A nanobody against a bacterial DUF5615 domain-containing protein

Target sequence: MRLLFDHNMSPRLVRSLSDLYPDSSHVSLVGLATADDRTVWQYAQTHDYIIVTKDSDFSDINVLLGFPPKTLWLRLGNCTTGDIERALRNGHMAITNFAADPTIGTLELFE

Starting nanobody: QVQLVETGGGLVQPGGSLRLSCTASGFTFSEYNMNWVRQAPGKGLEWLSGIYSDARIKSYADSVKGRFTISRDNAKNTLYLQMNSLQPDDTAVYFCARSHENPFTFSLENLAYWGQGTQVTVSS

The two are predicted to dock like this:
Amino acid sequence: MRLLFDHNMSPRLVRSLSDLYPDSSHVSLVGLATADDRTVWQYAQTHDYIIVTKDSDFSDINVLLGFPPKTLWLRLGNCTTGDIERALRNGHMAITNFAADPTIGTLELFE
Amino acid sequence: QVQLVETGGGLVQPGGSLRLSCTASGFTFSEYNMNWVRQAPGKGLEWLSGIYSDARIKSYADSVKGRFTISRDNAKNTLYLQMNSLQPDDTAVYFCARSHENPFTFSLENLAYWGQGTQVTVSS
């Protein structure tokens, strides 16, 4: 499985997490840095990404339009890029199971 | 022996809110993922939400996303479901449930221990 990070997160996460999440990307690295959420959603669907976001908007799109793409919603509060990396490393097994589950479209990670 | 007891059900008007509680005993609650499931009259079981043992990972069925919030208090051995914006289609018996092992998937087939349920009725 591979992740697509939303504009609210550092693109350095792509490299720093490449051991656990190879072939991941960031909206700025695929020409979508200023794209609206629907465009990002369609890109993720077409290219088999799980969207990683800090906002509810992609979960709302999932309710309206379904999945794929799945959404990984980070609800970590006031967090650094290091906090995000740590959460994704600690949650790797749960995220792997989520990616394979055909019945669940959104996973929420908390502090 | 594992025991799960749901409370907090009742009659509520459309648009209203309820908070369900599930008190656990007979196992180390803080070591297990927990789930809410409901069964509407004449219908099958519907998985609603799951929460990891440390509360750091949660997931919701599309039907309740944005309206329901799962939470837990491991010090009180209690699982919660805050239900907002209730509609007549939310009328059901609500169960808390635990899988046989950890870790797992949030799916009905993995759920081994169940409470007796609490009735929620949404009606004007």

Numbering is sequential along each chain, without an antibody scheme. The site centres on the target's last helix, the following loop and the strand from Thr106 to Phe110. The binder's CDR2 runs along this strand: Arg56 and Lys58 form main-chain hydrogen bonds with target Phe110 and Glu108, respectively, and Ser59 bonds to the backbone of target Thr106. Binder Trp47 and Phe106 rest against Ile104 in the target loop. All structures and binding changes here come from computation, and none has been observed experimentally.

Round 1. Phe104→Glu in CDR3 underperforms the starting design in silico. The phenylalanine only grazes target Asn97, and the glutamate variant cannot be placed reliably. So faint a contact does little to explain the loss.

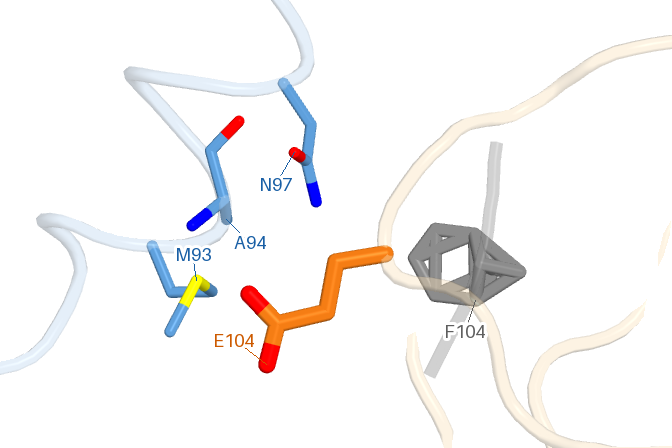
Phe104→Glu near target Met93, Ala94 and Asn97, with the old side chain gray, the new one orange and target residues blue. Only one of the repeated predictions is pictured each time, with dashes for its possible hydrogen bonds; a bond that most other predictions lack is treated as absent in the text.

Round 2. With Arg56→Thr in CDR2, computed binding goes down. Arginine bonds to target Phe110 through its backbone, which threonine could also do in principle, yet the variant's pose is uncertain. The side chain may therefore help support the pairing.

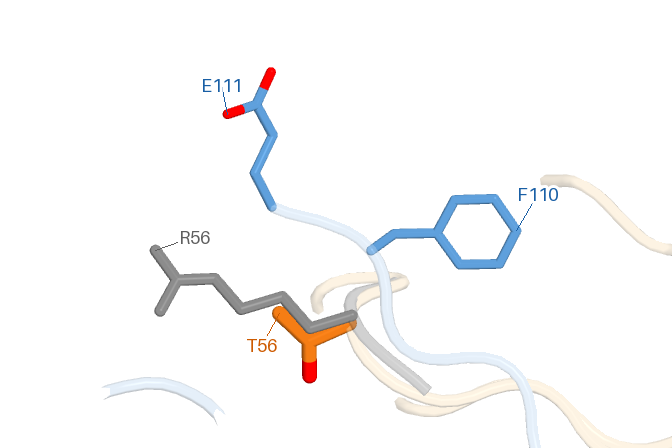
Arg56→Thr beside target Phe110 and Glu111.

Round 3. Tyr52→Lys in CDR2 makes the nanobody less likely to bind, by the model. Tyrosine lies against Ala94 on the target helix, while the lysine variant has no dependable pose. A charged, flexible chain is plausibly a poorer cover for that methyl group.

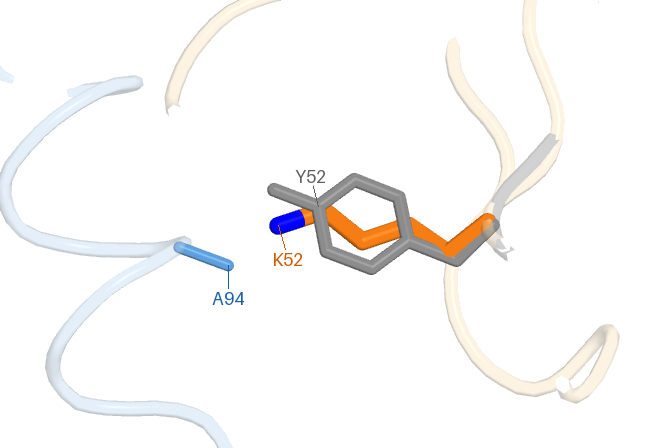
Tyr52→Lys, overlaid on the earlier pose, near target Ala94.

Round 4. Computed binding falls with Ser59→Asn in CDR2. Serine's hydroxyl bonds to the backbone of target Thr106, and no convincing arrangement emerges with asparagine. Its longer amide may not suit the spacing.

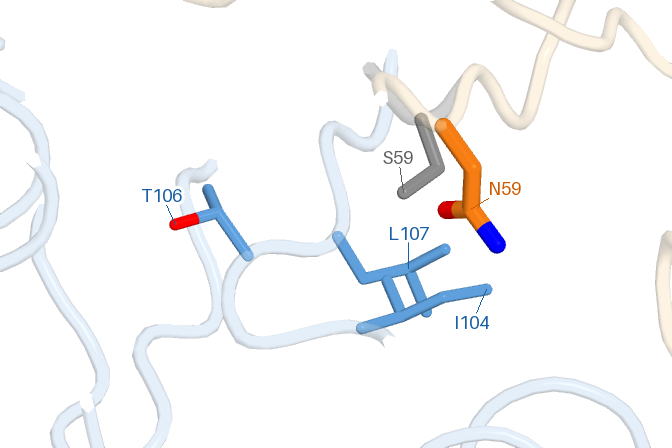
Ser59→Asn with target Ile104, Thr106 and Leu107.

Round 5. Lys58→Leu in CDR2 leaves computed binding about level, and the starting design remains the incumbent. Lysine pairs with the backbone of target Glu108 and leans on Phe110. Leucine might replace that hydrocarbon contact, but its placement is too uncertain to tell.

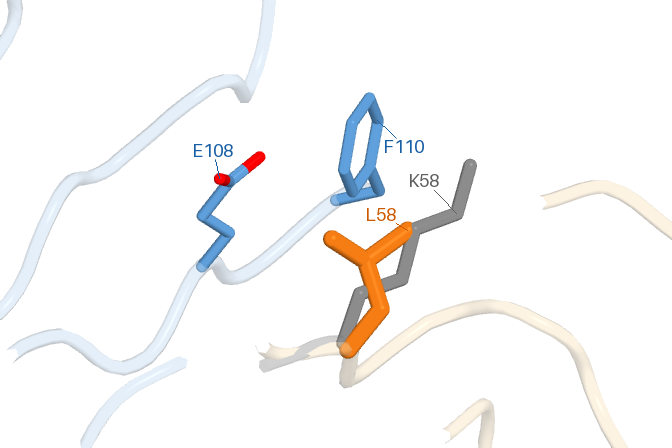
Lys58→Leu beside target Glu108 and Phe110.

Round 6. The substitution Arg56→Leu underperforms in silico. The incumbent's backbone bond to target Phe110 gives way to an unresolved pose. Since neither threonine nor leucine replaces arginine, its length or its charge may matter near the target's acidic C-terminus.

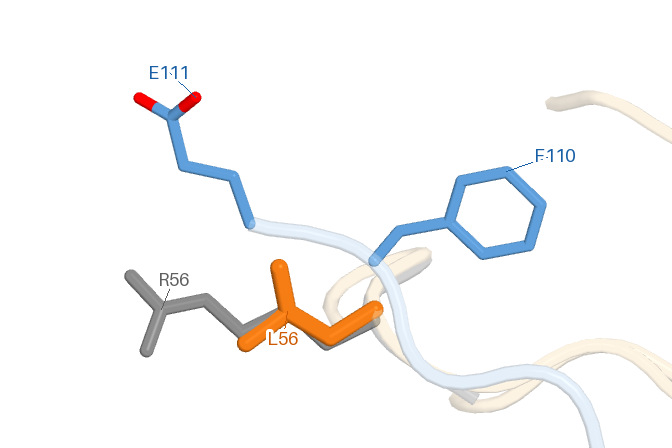
Arg56→Leu, overlaid on the earlier pose, with target Phe110 and Glu111.

Round 7. With Thr105→Ala in CDR3, computed binding goes up, and this variant becomes the incumbent. Threonine only brushes target Asp101, and alanine makes no persistent target contact here, so the contacts do not explain the gain. Removing a β-branched side chain may let the loop settle more easily.

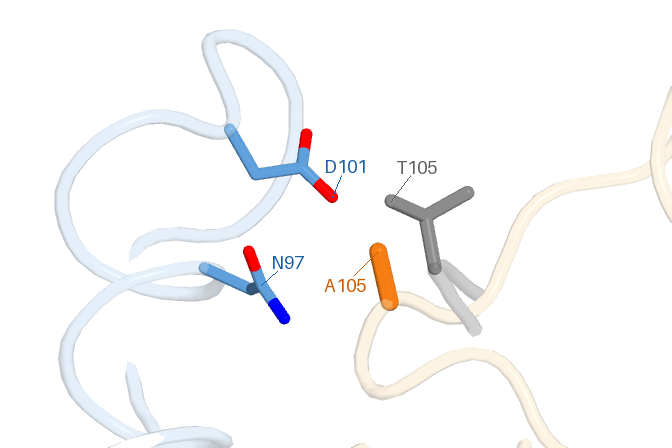
Thr105→Ala near target Asn97 and Asp101.

Round 8. Phe104→Glu, now on the Ala105 background, sends computed binding sharply down. In this incumbent the ring sits against target Asn97, whereas the variant again lacks a trustworthy pose. Placing a negative charge near a loop that carries target Asp101 could be the cost.

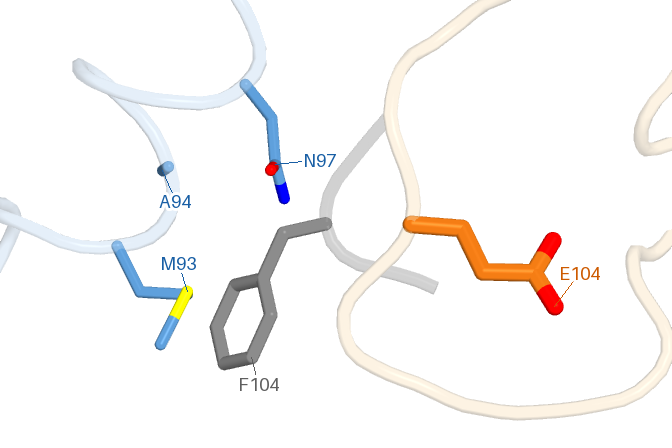
Phe104→Glu with target Met93, Ala94 and Asn97.

Round 9. By the model, Lys58→Tyr is far less likely to bind than the incumbent. Lysine's backbone bond to target Glu108 and its contact with Phe110 have no clear counterpart in the poorly defined complex. A rigid ring may fit badly where a flexible chain lies along the strand.

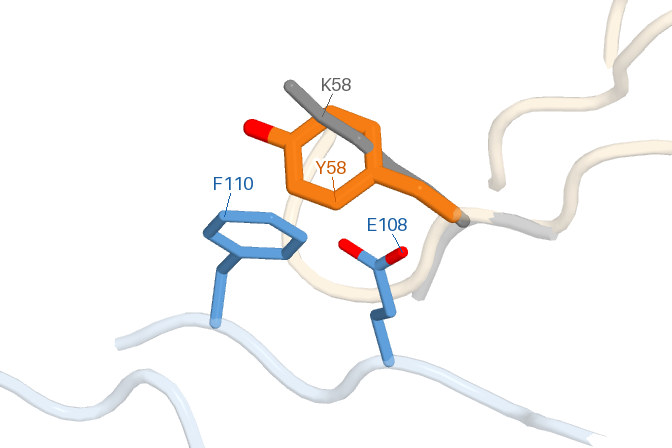
Lys58→Tyr, overlaid on the earlier pose, beside target Glu108 and Phe110.

Round 10. Arg56→Phe underperforms by a wide margin in silico. Arginine here touches target Glu111 as well as bonding to Phe110, while the phenylalanine variant finds no settled position. All three replacements remove a positive charge, which suggests that attraction to this acidic end contributes.

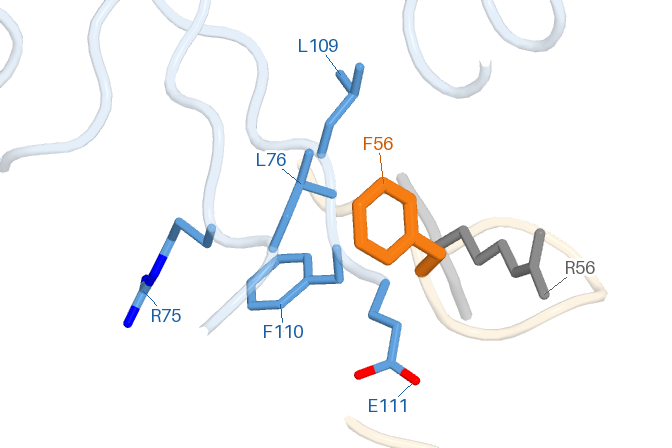
Arg56→Phe, overlaid on the earlier pose, among target Arg75, Leu76, Leu109, Phe110 and Glu111.

Round 11. Computed binding drops steeply with Lys58→Val. Lysine engages target Glu108 and Phe110, but valine's contacts cannot be assigned. Short and β-branched, it may not reach the ring of Phe110. The longer leucine is tolerated in round 5, though on a different background.

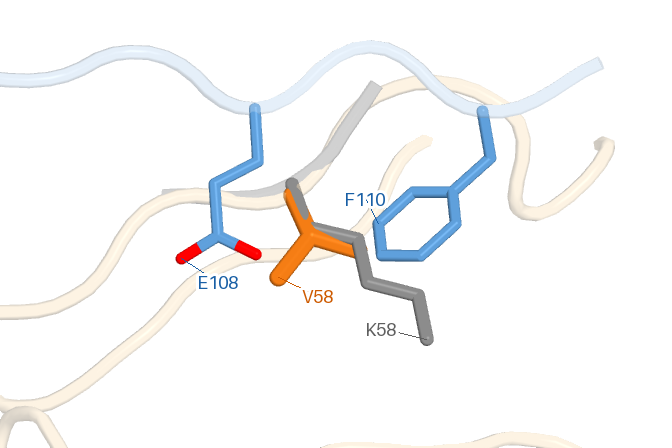
Lys58→Val beside target Glu108 and Phe110.

Round 12. Ser59→Ile makes binding much less likely, by the model. Isoleucine has no hydroxyl to offer the backbone of target Thr106, and the pose becomes uncertain. Taken with asparagine, this points to a position that needs to be both small and polar.

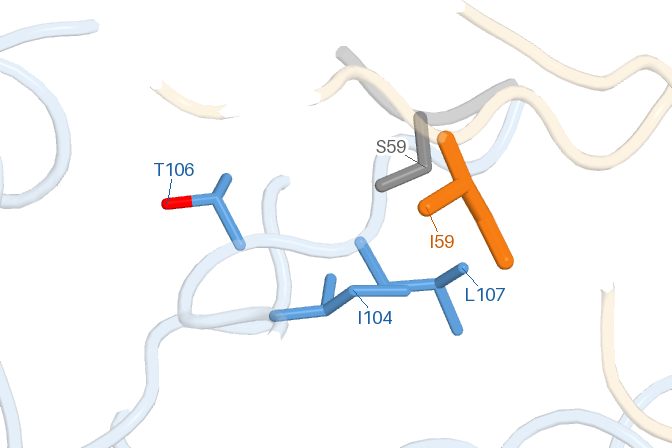
Ser59→Ile with target Ile104, Thr106 and Leu107.

Round 13. Ile57→Tyr in CDR2 greatly outperforms the incumbent in silico and is carried forward with Ala105. Isoleucine touches only Leu107 and Leu109 on the target strand. Tyrosine keeps both, extends to Gly91, Ala94 and Ile95 on the helix, and hydrogen-bonds to the backbone of Ala87. The gain probably comes from filling the hydrophobic space between strand and helix while anchoring the hydroxyl. Elsewhere, binder Tyr52 picks up target Leu107, and binder Lys65 loses its hydrogen bond to target Thr106.

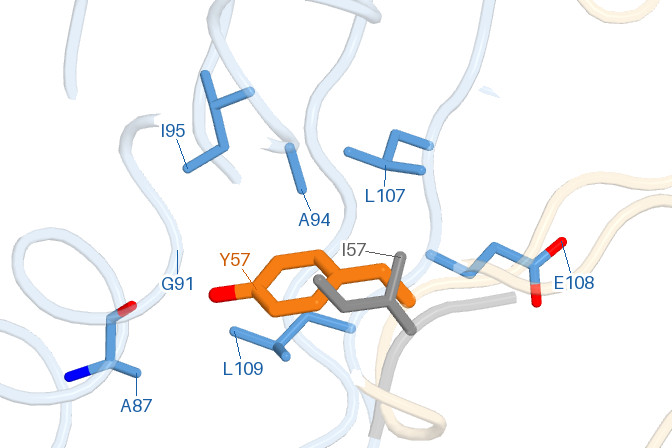
Ile57→Tyr among target Ala87, Gly91, Ala94, Ile95, Leu107 and Leu109.

Round 14. Lys58→Arg raises computed binding and joins Ala105 and Tyr57 in the incumbent. Arginine makes the same backbone bond to target Glu108 and the same contact with Phe110, while binder Phe106 gains a backbone hydrogen bond to target Thr103. A flat guanidinium on a flexible stem may suit Phe110 better, although the unchanged local contacts cannot establish that.

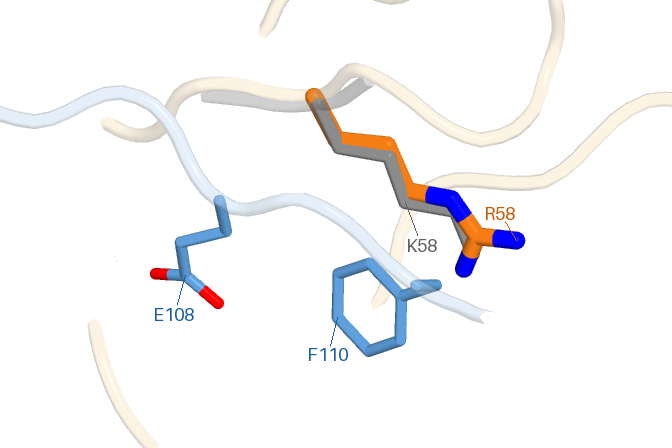
Lys58→Arg beside target Glu108 and Phe110.

Round 15. With Arg58→Tyr, computed binding goes down heavily. Arginine's contacts with target Glu108 and Phe110 give way to an ill-defined pose. As in round 9, an aromatic ring close to the backbone seems a poor substitute for a flexible chain.

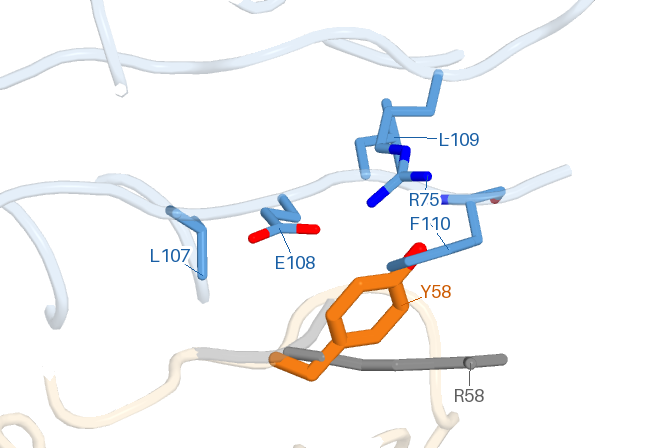
Arg58→Tyr, overlaid on the earlier pose, with target Arg75 and Leu107 through Phe110.

Round 16. Phe104→Asn performs about the same as the incumbent in silico and is not kept. Phenylalanine touches target Asn97 and Ala100, and asparagine retains only Ala100. Binder Arg56 gains contact with target Leu109, while binder Phe106 loses its bond to target Thr103. The ring appears dispensable here, so glutamate's earlier losses may owe more to its charge.

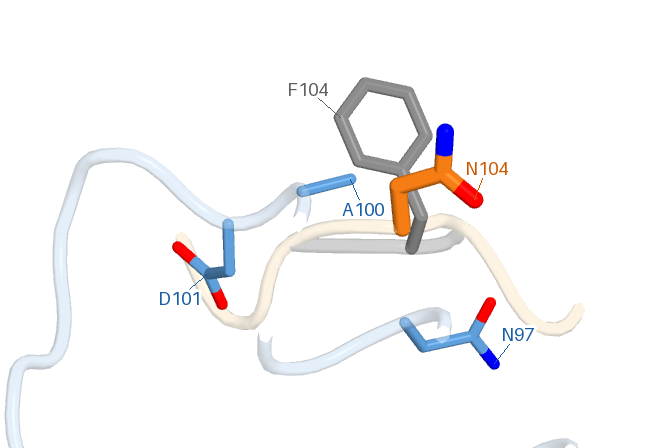
Phe104→Asn near target Asn97, Ala100 and Asp101.

The best design is the incumbent from round 14, carrying Thr105→Ala, Ile57→Tyr and Lys58→Arg. It far outperforms the starting nanobody in silico, and its interface is predicted with confidence.

Final sequence: QVQLVETGGGLVQPGGSLRLSCTASGFTFSEYNMNWVRQAPGKGLEWLSGIYSDARYRSYADSVKGRFTISRDNAKNTLYLQMNSLQPDDTAVYFCARSHENPFAFSLENLAYWGQGTQVTVSS

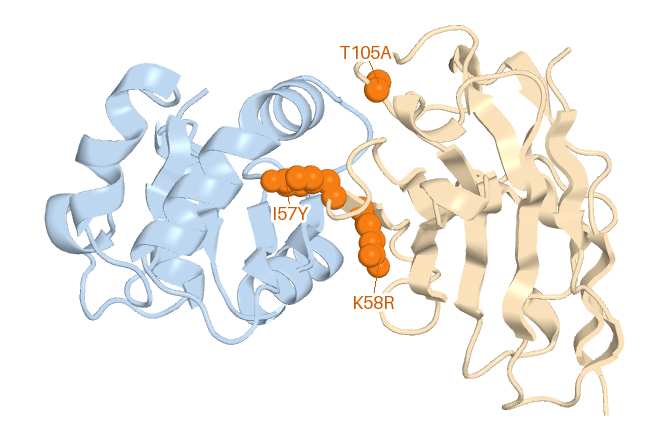
The final complex, with the target pale blue, the binder pale orange and the side chains that differ from the start as orange spheres.

The predictions favor a binder whose CDR2 pairs with the target's last strand and reaches across to the helix. At binder position 57 they favor tyrosine, whose ring spans the two and whose hydroxyl meets the helix backbone. Around it they prefer arginine at 56, near the acidic terminus; a long, flexible chain at 58, with arginine the best tried; a small hydroxyl at 59; and tyrosine over lysine at 52.

In CDR3, alanine is preferred to threonine at 105 and touches target Asp101 in the final complex, while position 104 accepts phenylalanine or asparagine. Binder Phe106 holds the target loop through packing and backbone bonds, and framework Trp47, Tyr60, Asp62 and Lys65 add contacts, though none of these is tested by substitution. By the model, the things to avoid in the binder are a negative charge at 104, losing arginine at 56, tyrosine or valine at 58, and larger side chains at 59.